Engineer: The target is a DUF4242 domain-containing protein from an unclassified Bosea.

Target sequence, possibly a single domain: MLVRLDRATLKRMKRDARVVFPGVCHAQALEAMARGLGASSFNELRDFGRNYGAILWDSDDSEADKFLRIRGASAQPGGLANLVKGHVIDHEAVPGFDVWIRASGARAGANCVK

Starting nanobody, numbered sequentially like the target: QVQLQESGGGLVMTGGSLRLSCAVSGRTDSVNAMAWFRQAPGKEREFVSGMNFVFRTTYSADSVKDRFTISRDKTKNTVYLQMNSLKPEDTAVYYCAATVYSIKRAGLYPQFYHYWGQGTQVTVSS

Co-folded model of the target and the binder:
Amino acid sequence: MLVRLDRATLKRMKRDARVVFPGVCHAQALEAMARGLGASSFNELRDFGRNYGAILWDSDDSEADKFLRIRGASAQPGGLANLVKGHVIDHEAVPGFDVWIRASGARAGANCVK
Amino acid sequence: QVQLQESGGGLVMTGGSLRLSCAVSGRTDSVNAMAWFRQAPGKEREFVSGMNFVFRTTYSADSVKDRFTISRDKTKNTVYLQMNSLKPEDTAVYYCAATVYSIKRAGLYPQFYHYWGQGTQVTVSS
Repeated sequence: MLVRLDRATLKRMKRDARVVFPGVCHAQALEAMARGLGASSFNELRDFGRNYGAILWDSDDSEADKFLRIRGASAQPGGLANLVKGHVIDHEAVPGFDVWIRASGARAGANCVK
Repeated sequence: QVQLQESGGGLVMTGGSLRLSCAVSGRTDSVNAMAWFRQAPGKEREFVSGMNFVFRTTYSADSVKDRFTISRDKTKNTVYLQMNSLKPEDTAVYYCAATVYSIKRAGLYPQFYHYWGQGTQVTVSS
């Protein structure tokens, strides 16, 4: 499924990550989210979202679960599915990669907040 | 600083098999994922099969997933594409591509890839 990563969506997902991934600090909850969504770090997820506006998620929680388990924690039931709820793009309605990039409102380049 | 060289292309009959190789040289430790793309005359470059080295995952396009297998020999810094049950529709130039990104599923898109080989021709005759 295609998960939106525009700035507003990522902000909401960052806020909700602590609820979905309890028992770790907020920074670790963000890392669990990033690994679950298929990035190796939160920084990579954020930078990828700035360049491409969305990420393709395979509905596989195993990397998030592994990250949490090493730290003595586990995700809430439903895990990442609850986190991404309402942020999924129907890519069947948006043919081609370039089209869903434009539809997601993605910005390319160095649009960094100070 | 990463160079890719494809080999193993050629002419083959429908139903035949080929194995493509992609040798990786230079700063091979910076490469986190690799893929095969193909381009037929007059068509856009399309994803064929990819491998993520960080998540240890593979992905193939639906049109080839039962016939093509991507694999890696880390000791030789080489990625392979085993192509079985070849069809005339598989006729294309096949490109090897590499990226420094470790994103598990973003590898379907050419803009994800930083380094490209020069391509090897595969021709499937009826």

Analyst: All structures and binding outcomes here are computed, not measured.

Engineer: Does the Val54Pro mutant bind less or more avidly than the starting nanobody?

Analyst: About equally, as predicted. In CDR2, valine only grazes the target's Ser40, whereas proline rests against it. The pose shifts, bringing the binder's Tyr101 against the target's Glu44 and its Tyr109 against Asp98, with no evident benefit. The starting design remains the running best.

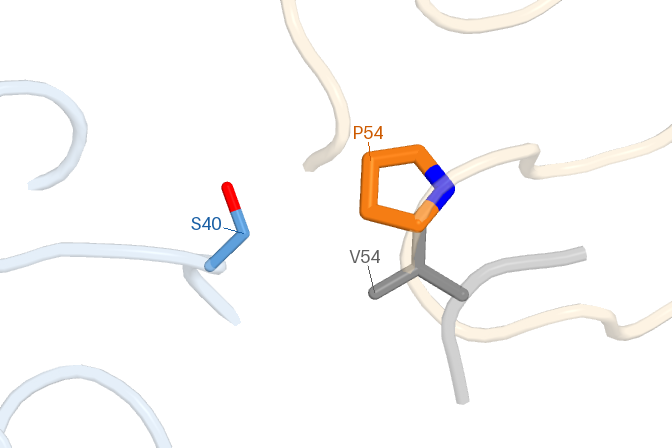
Val54Pro beside the target's Ser40, with the old side chain gray, the new one orange and target residues blue. In every panel, a dashed line is a polar contact in that particular model; the text counts only contacts that most of the models share.

Engineer: What's the verdict on Tyr101Phe?

Analyst: Unfavourable, with much weaker predicted binding. This CDR3 tyrosine lies against the target's Tyr52, and with phenylalanine no reliable pose emerges. Only the hydroxyl is removed, so that group presumably matters, though the ring contact doesn't explain why.

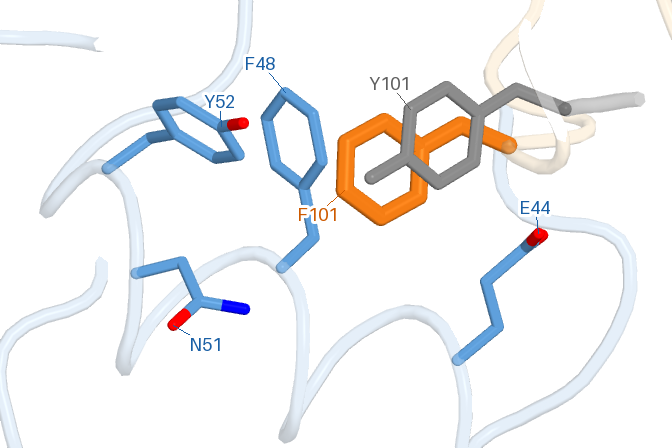
Tyr101Phe with the target's Glu44, Phe48, Asn51 and Tyr52.

Engineer: Is binding stronger or weaker with His114Gln?

Analyst: Stronger, in the prediction. Neither side chain holds a steady target contact from this CDR3 position. The pose moves and the binder's Ala106 loses its packing on the target's Phe48, so the contacts leave the gain unexplained. This mutant becomes the running best.

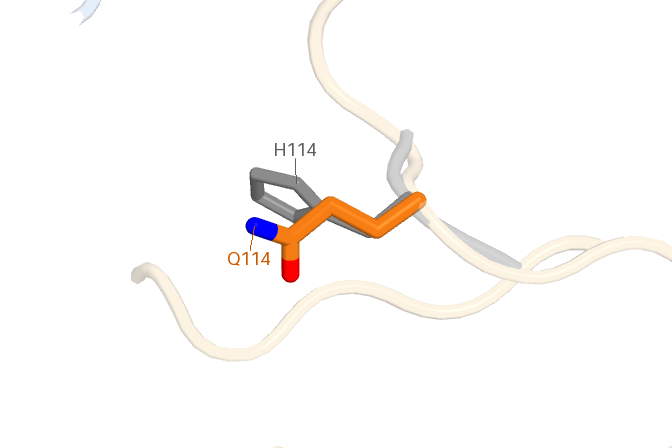
His114Gln in an overlay, with no target residue near enough to draw.

Engineer: Is Ile103Val worth synthesizing if I want tighter binding?

Analyst: No, it is predicted to bind worse. Both side chains sit in CDR3 against the target's Ala39, Glu44, Phe48 and Ile55, and the binder's Ala106 even regains Phe48. Valine is one carbon smaller, so it probably fills this largely hydrophobic patch less well.

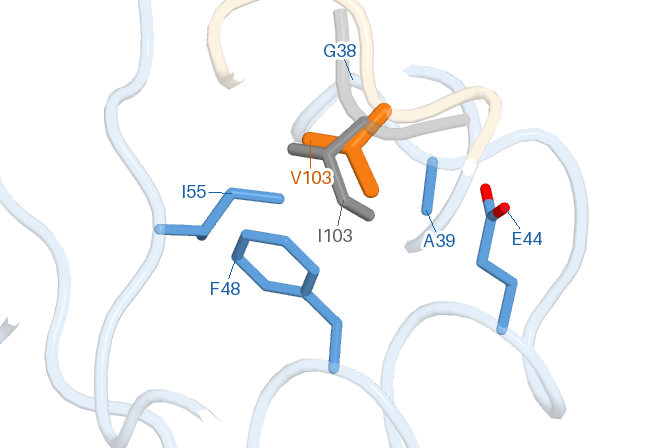
Ile103Val among the target's Ala39, Glu44, Phe48 and Ile55.

Engineer: Would you estimate that Ser102Gly strengthens, weakens or preserves binding?

Analyst: Weakens it greatly, by this estimate. The CDR3 serine hydrogen-bonds to the target's Ser40 and Glu44, and its backbone also bonds to Glu44. The mutant has no dependable pose. Glycine lacks the hydroxyl and adds flexibility, which likely undoes this polar anchor.

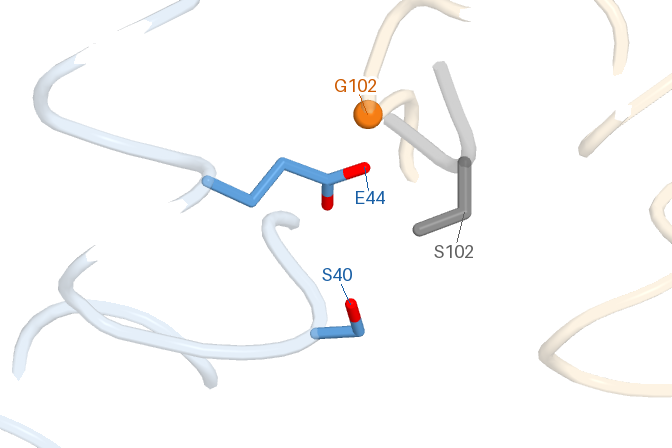
Ser102Gly in an overlay with the target's Ser40 and Glu44.

Engineer: Does Tyr109Ser reduce affinity?

Analyst: Yes, predicted affinity falls sharply. In the running best, this CDR3 tyrosine leans on the target's Leu56 and Trp100. With serine, the model cannot place the binder confidently. A small polar group seems unable to cover that hydrophobic surface.

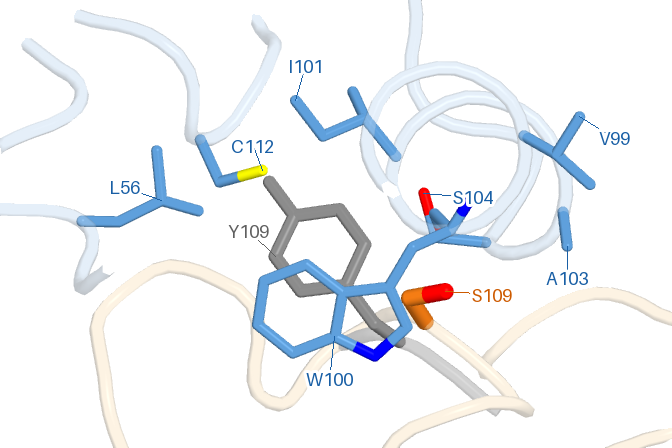
Ser replacing Tyr109, in an overlay with the target's Leu56, Val99 and Trp100.

Engineer: Does Ala106Gly bind less or more avidly than the running best?

Analyst: Far less avidly, the prediction says. Alanine only brushes the target's Phe48 and Trp100, yet glycine leaves no convincing pose. Such light contact hardly explains the loss; perhaps alanine helps CDR3 hold its shape.

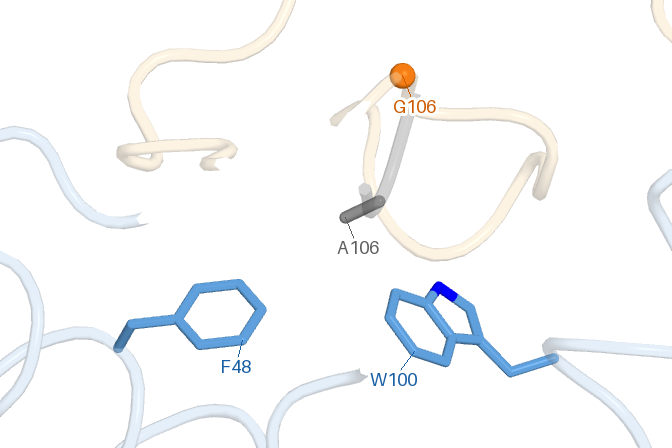
Ala106Gly in an overlay with the target's Phe48 and Trp100.

Engineer: How does Arg105Asn fare?

Analyst: Favourably: predicted binding improves. Arginine packs from CDR3 against the target's Leu56 and Asp58, with no salt bridge despite their opposite charges. In a shifted pose, asparagine keeps both contacts and adds a hydrogen bond to the Leu56 backbone, which its short amide may be better placed to make. It joins Gln114 in the running best.

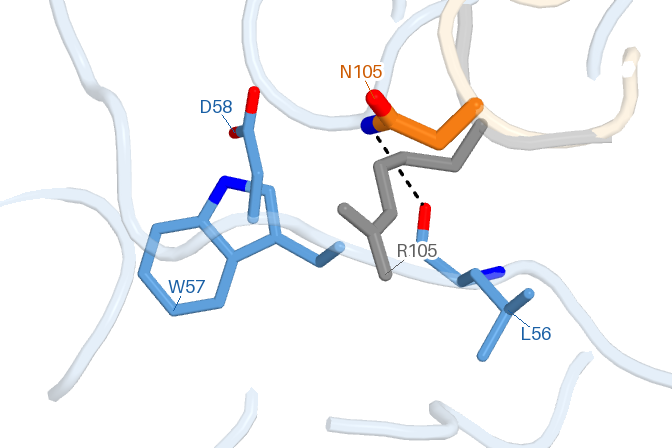
Arg105Asn in an overlay with the target's Leu56, Trp57 and Asp58.

Engineer: Stronger or weaker for Tyr109Arg?

Analyst: Much weaker, as modelled. Tyrosine now rests on the target's Leu56 and Phe97, whereas arginine merely skims His91, Glu92 and Val94. The pose changes, and the target's Tyr52 loses its hydrogen bonds to the binder's Gln111 backbone and to Gln114, which reaches it in the running best. Length and charge appear to be poor substitutes for the ring.

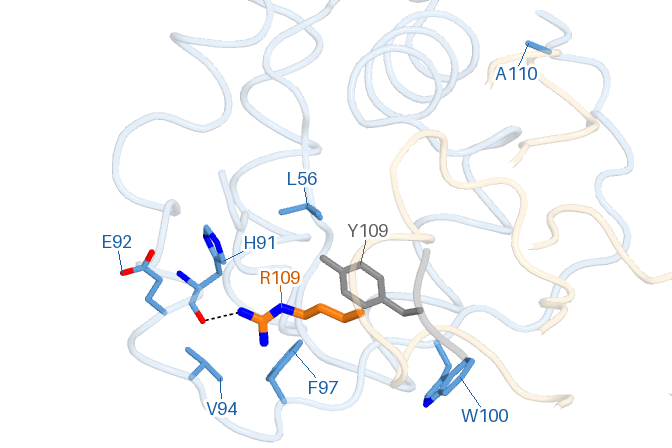
Tyr109Arg with the target's Leu56, His91, Glu92, Val94 and Phe97.

Engineer: For tighter binding, is Ser102Trp worth making?

Analyst: No, it is expected to bind far worse, and no trustworthy pose is found. Tryptophan cannot reproduce serine's hydroxyl bonds to the target's Ser40 and Glu44, and probably crowds the site. Together with glycine, it suggests that both small size and a hydroxyl matter here.

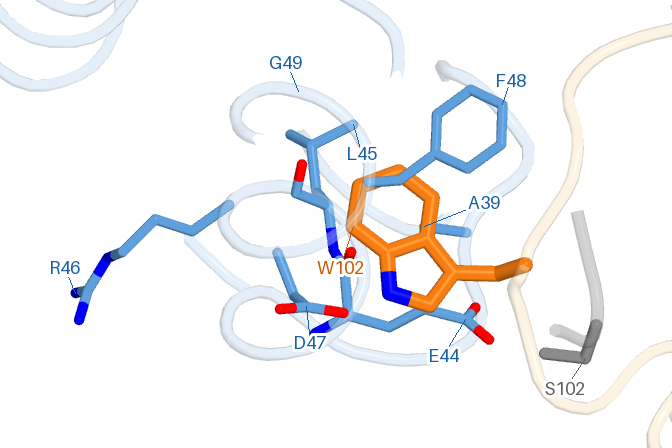
Ser102Trp in an overlay with the target's Ala39, Glu44, Asp47 and Phe48.

Engineer: What's your best estimate for Gln111Gly?

Analyst: It preserves binding, by this estimate. The pose shifts and glutamine's packing on the target's Ile101 and Ala110 disappears, but glycine keeps the backbone hydrogen bond to the target's Tyr52. This CDR3 position seems to work mainly through its backbone. The running best keeps glutamine.

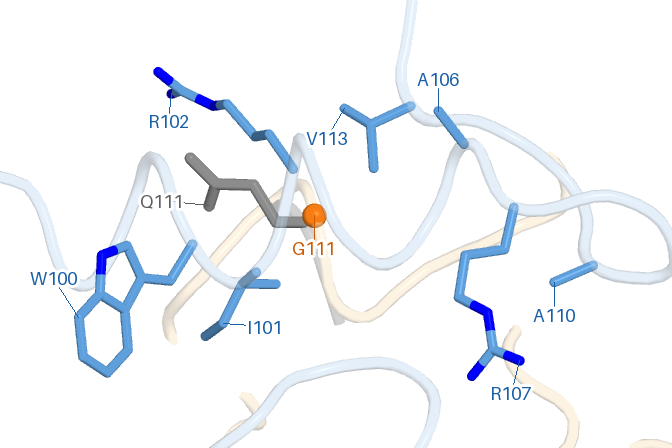
Gln111Gly with the target's Trp100, Ile101 and Ala110.

Engineer: Does Phe112Trp lower affinity?

Analyst: Yes, computed affinity drops steeply. The CDR3 phenylalanine sits against the target's Phe48. Tryptophan touches Phe48, Tyr52 and Leu56, but the pose moves. The larger ring may push the binder out of its better fit, so touching more residues need not help.

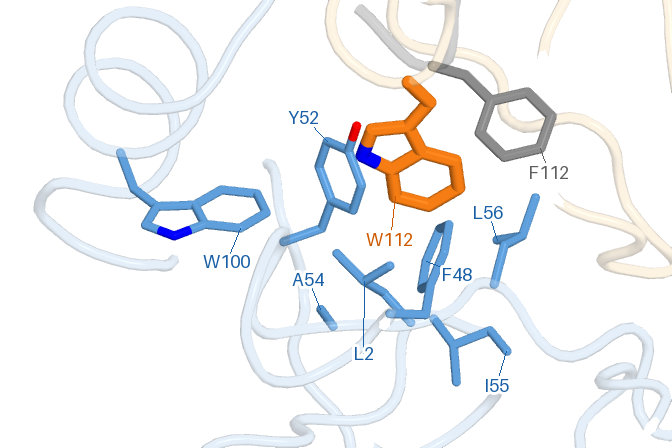
Phe112Trp with the target's Phe48, Tyr52 and Leu56.

Engineer: Is the Tyr101Ala mutant a less or more avid binder?

Analyst: Much less avid, by prediction, with no credible pose. In the running best, tyrosine packs against the target's Phe48 and Tyr52 and hydrogen-bonds to Asp47 and Asn51. Alanine offers neither ring nor hydroxyl. Those polar bonds may also explain why phenylalanine falls short.

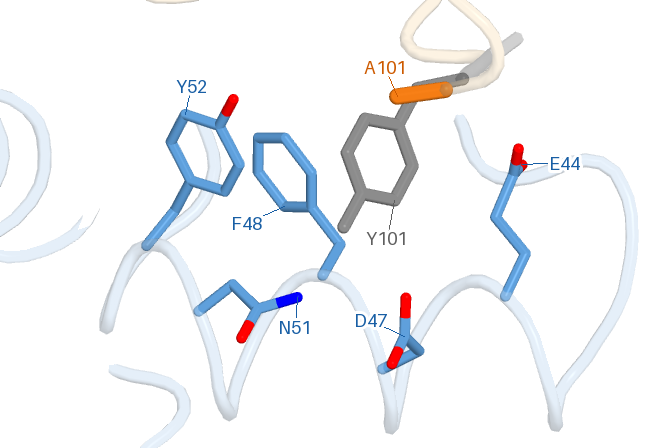
Tyr101Ala in an overlay with the target's Asp47, Phe48, Asn51 and Tyr52.

Engineer: And the verdict on Tyr109Leu?

Analyst: Unfavourable, with weaker modelled binding, though the loss is smaller than with serine or arginine. Leucine trades tyrosine's contacts with the target's Leu56 and Phe97 for Trp100. The pose shifts, and the binder's Gln114 loses its bond to the target's Tyr52. Hydrophobic character seems to recover only part of what tyrosine provides.

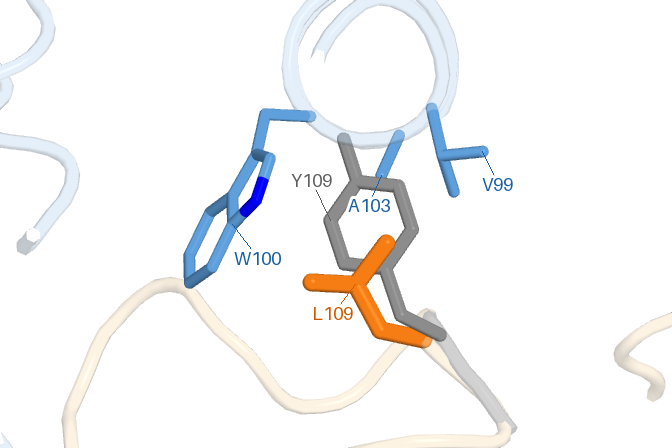
Tyr109Leu in an overlay with the target's Val99, Trp100 and Ala103.

Engineer: Which word fits binding with Pro110Phe, stronger or weaker?

Analyst: Neither; it is predicted to be about equal. The CDR3 proline touches the target's Ala110, while phenylalanine finds no lasting partner. As the pose moves, the binder's Asn105 stops packing on the target's Leu56, and Gln114 loses its bond to Tyr52. The contacts don't explain why these losses cost so little. Proline stays.

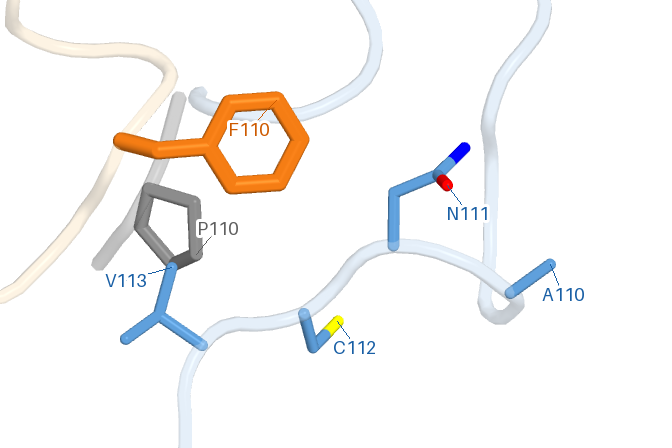
Pro110Phe with the target's Ala110, Asn111, Cys112 and Val113.

Engineer: Would Leu108Asp be worth synthesizing for a tighter binder?

Analyst: Probably not; predicted binding looks unchanged. The pose shifts, but neither residue makes steady target contact. This CDR3 side chain is likely peripheral enough to accept a charge. The running best keeps leucine.

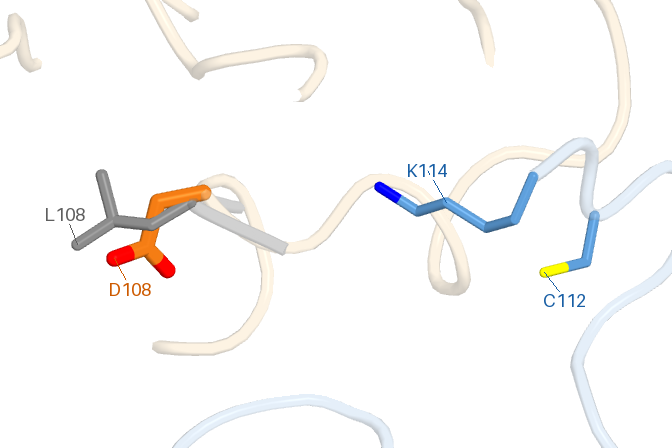
Leu108Asp with the target's Cys112 and Lys114.

Engineer: Do you expect Phe55Trp to strengthen, weaken or preserve binding?

Analyst: Strengthen it, by this estimate. In CDR2, phenylalanine lies against the target's Gly38, Ala39 and Glu63. Tryptophan keeps Gly38 and Glu63 and exchanges Ala39 for Arg35. Its broad ring may suit the arginine, enough to outweigh the salt bridge between the binder's Lys104 and the target's Asp58, lost as the pose shifts. This replacement is kept.

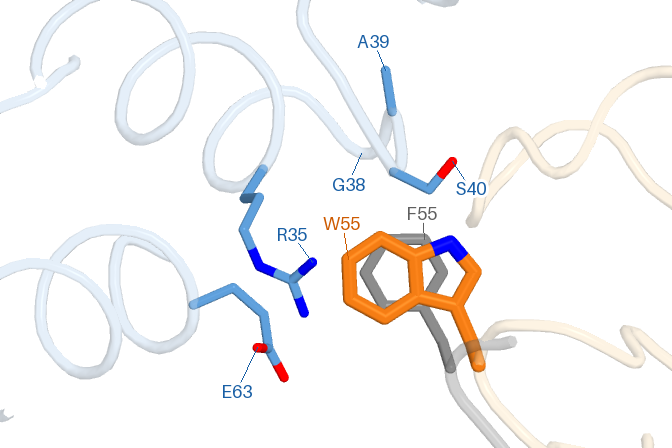
Phe55Trp with the target's Arg35, Gly38, Ala39 and Glu63.

Engineer: Which design is best overall?

Analyst: Phe55Trp+Arg105Asn+His114Gln, which has a confidently modelled interface and is predicted to bind far better than the start.

Final sequence: QVQLQESGGGLVMTGGSLRLSCAVSGRTDSVNAMAWFRQAPGKEREFVSGMNFVWRTTYSADSVKDRFTISRDKTKNTVYLQMNSLKPEDTAVYYCAATVYSIKNAGLYPQFYQYWGQGTQVTVSS

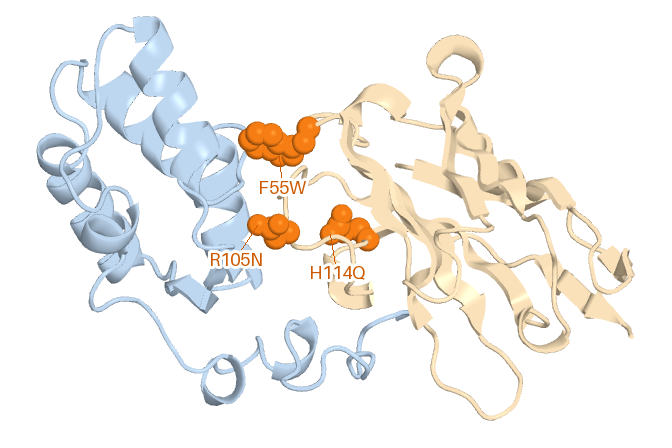
The whole final complex, target pale blue and binder pale orange, with side chains that differ from the start as orange spheres.

Engineer: What does this target want from a binder?

Analyst: The predictions favor a CDR3 that combines close polar contacts with well-sized hydrophobic groups. Position 101 wants tyrosine, with its ring on the target's Phe48 and Tyr52 and a hydrogen bond to Asn51. Position 102 wants serine for the target's Ser40 and Glu44, and 103 wants isoleucine's full bulk against Ala39, Phe48 and Ile55. The binder's Ala106 and Tyr109 finish against the target's Trp100, and its Phe112 against Phe48. Its Lys104, never varied, bonds backbone to backbone with the target's Gly38.

Around that core, the predictions prefer tryptophan at 55 beside the target's Arg35, asparagine at 105 beside Asp58, and glutamine at 114, which ends up bonded to Tyr52. Asparagine's bond to the target's Leu56 is absent from the final model, so it may not be essential. Binder positions 54, 108, 110 and 111 each tolerate the one replacement tried.

The changes to avoid, on these predictions, are removing the hydroxyl at 101 or 102, shrinking 103 or 106, putting tryptophan at 102 or 112, and exchanging the tyrosine at 109 for a small, charged or aliphatic side chain.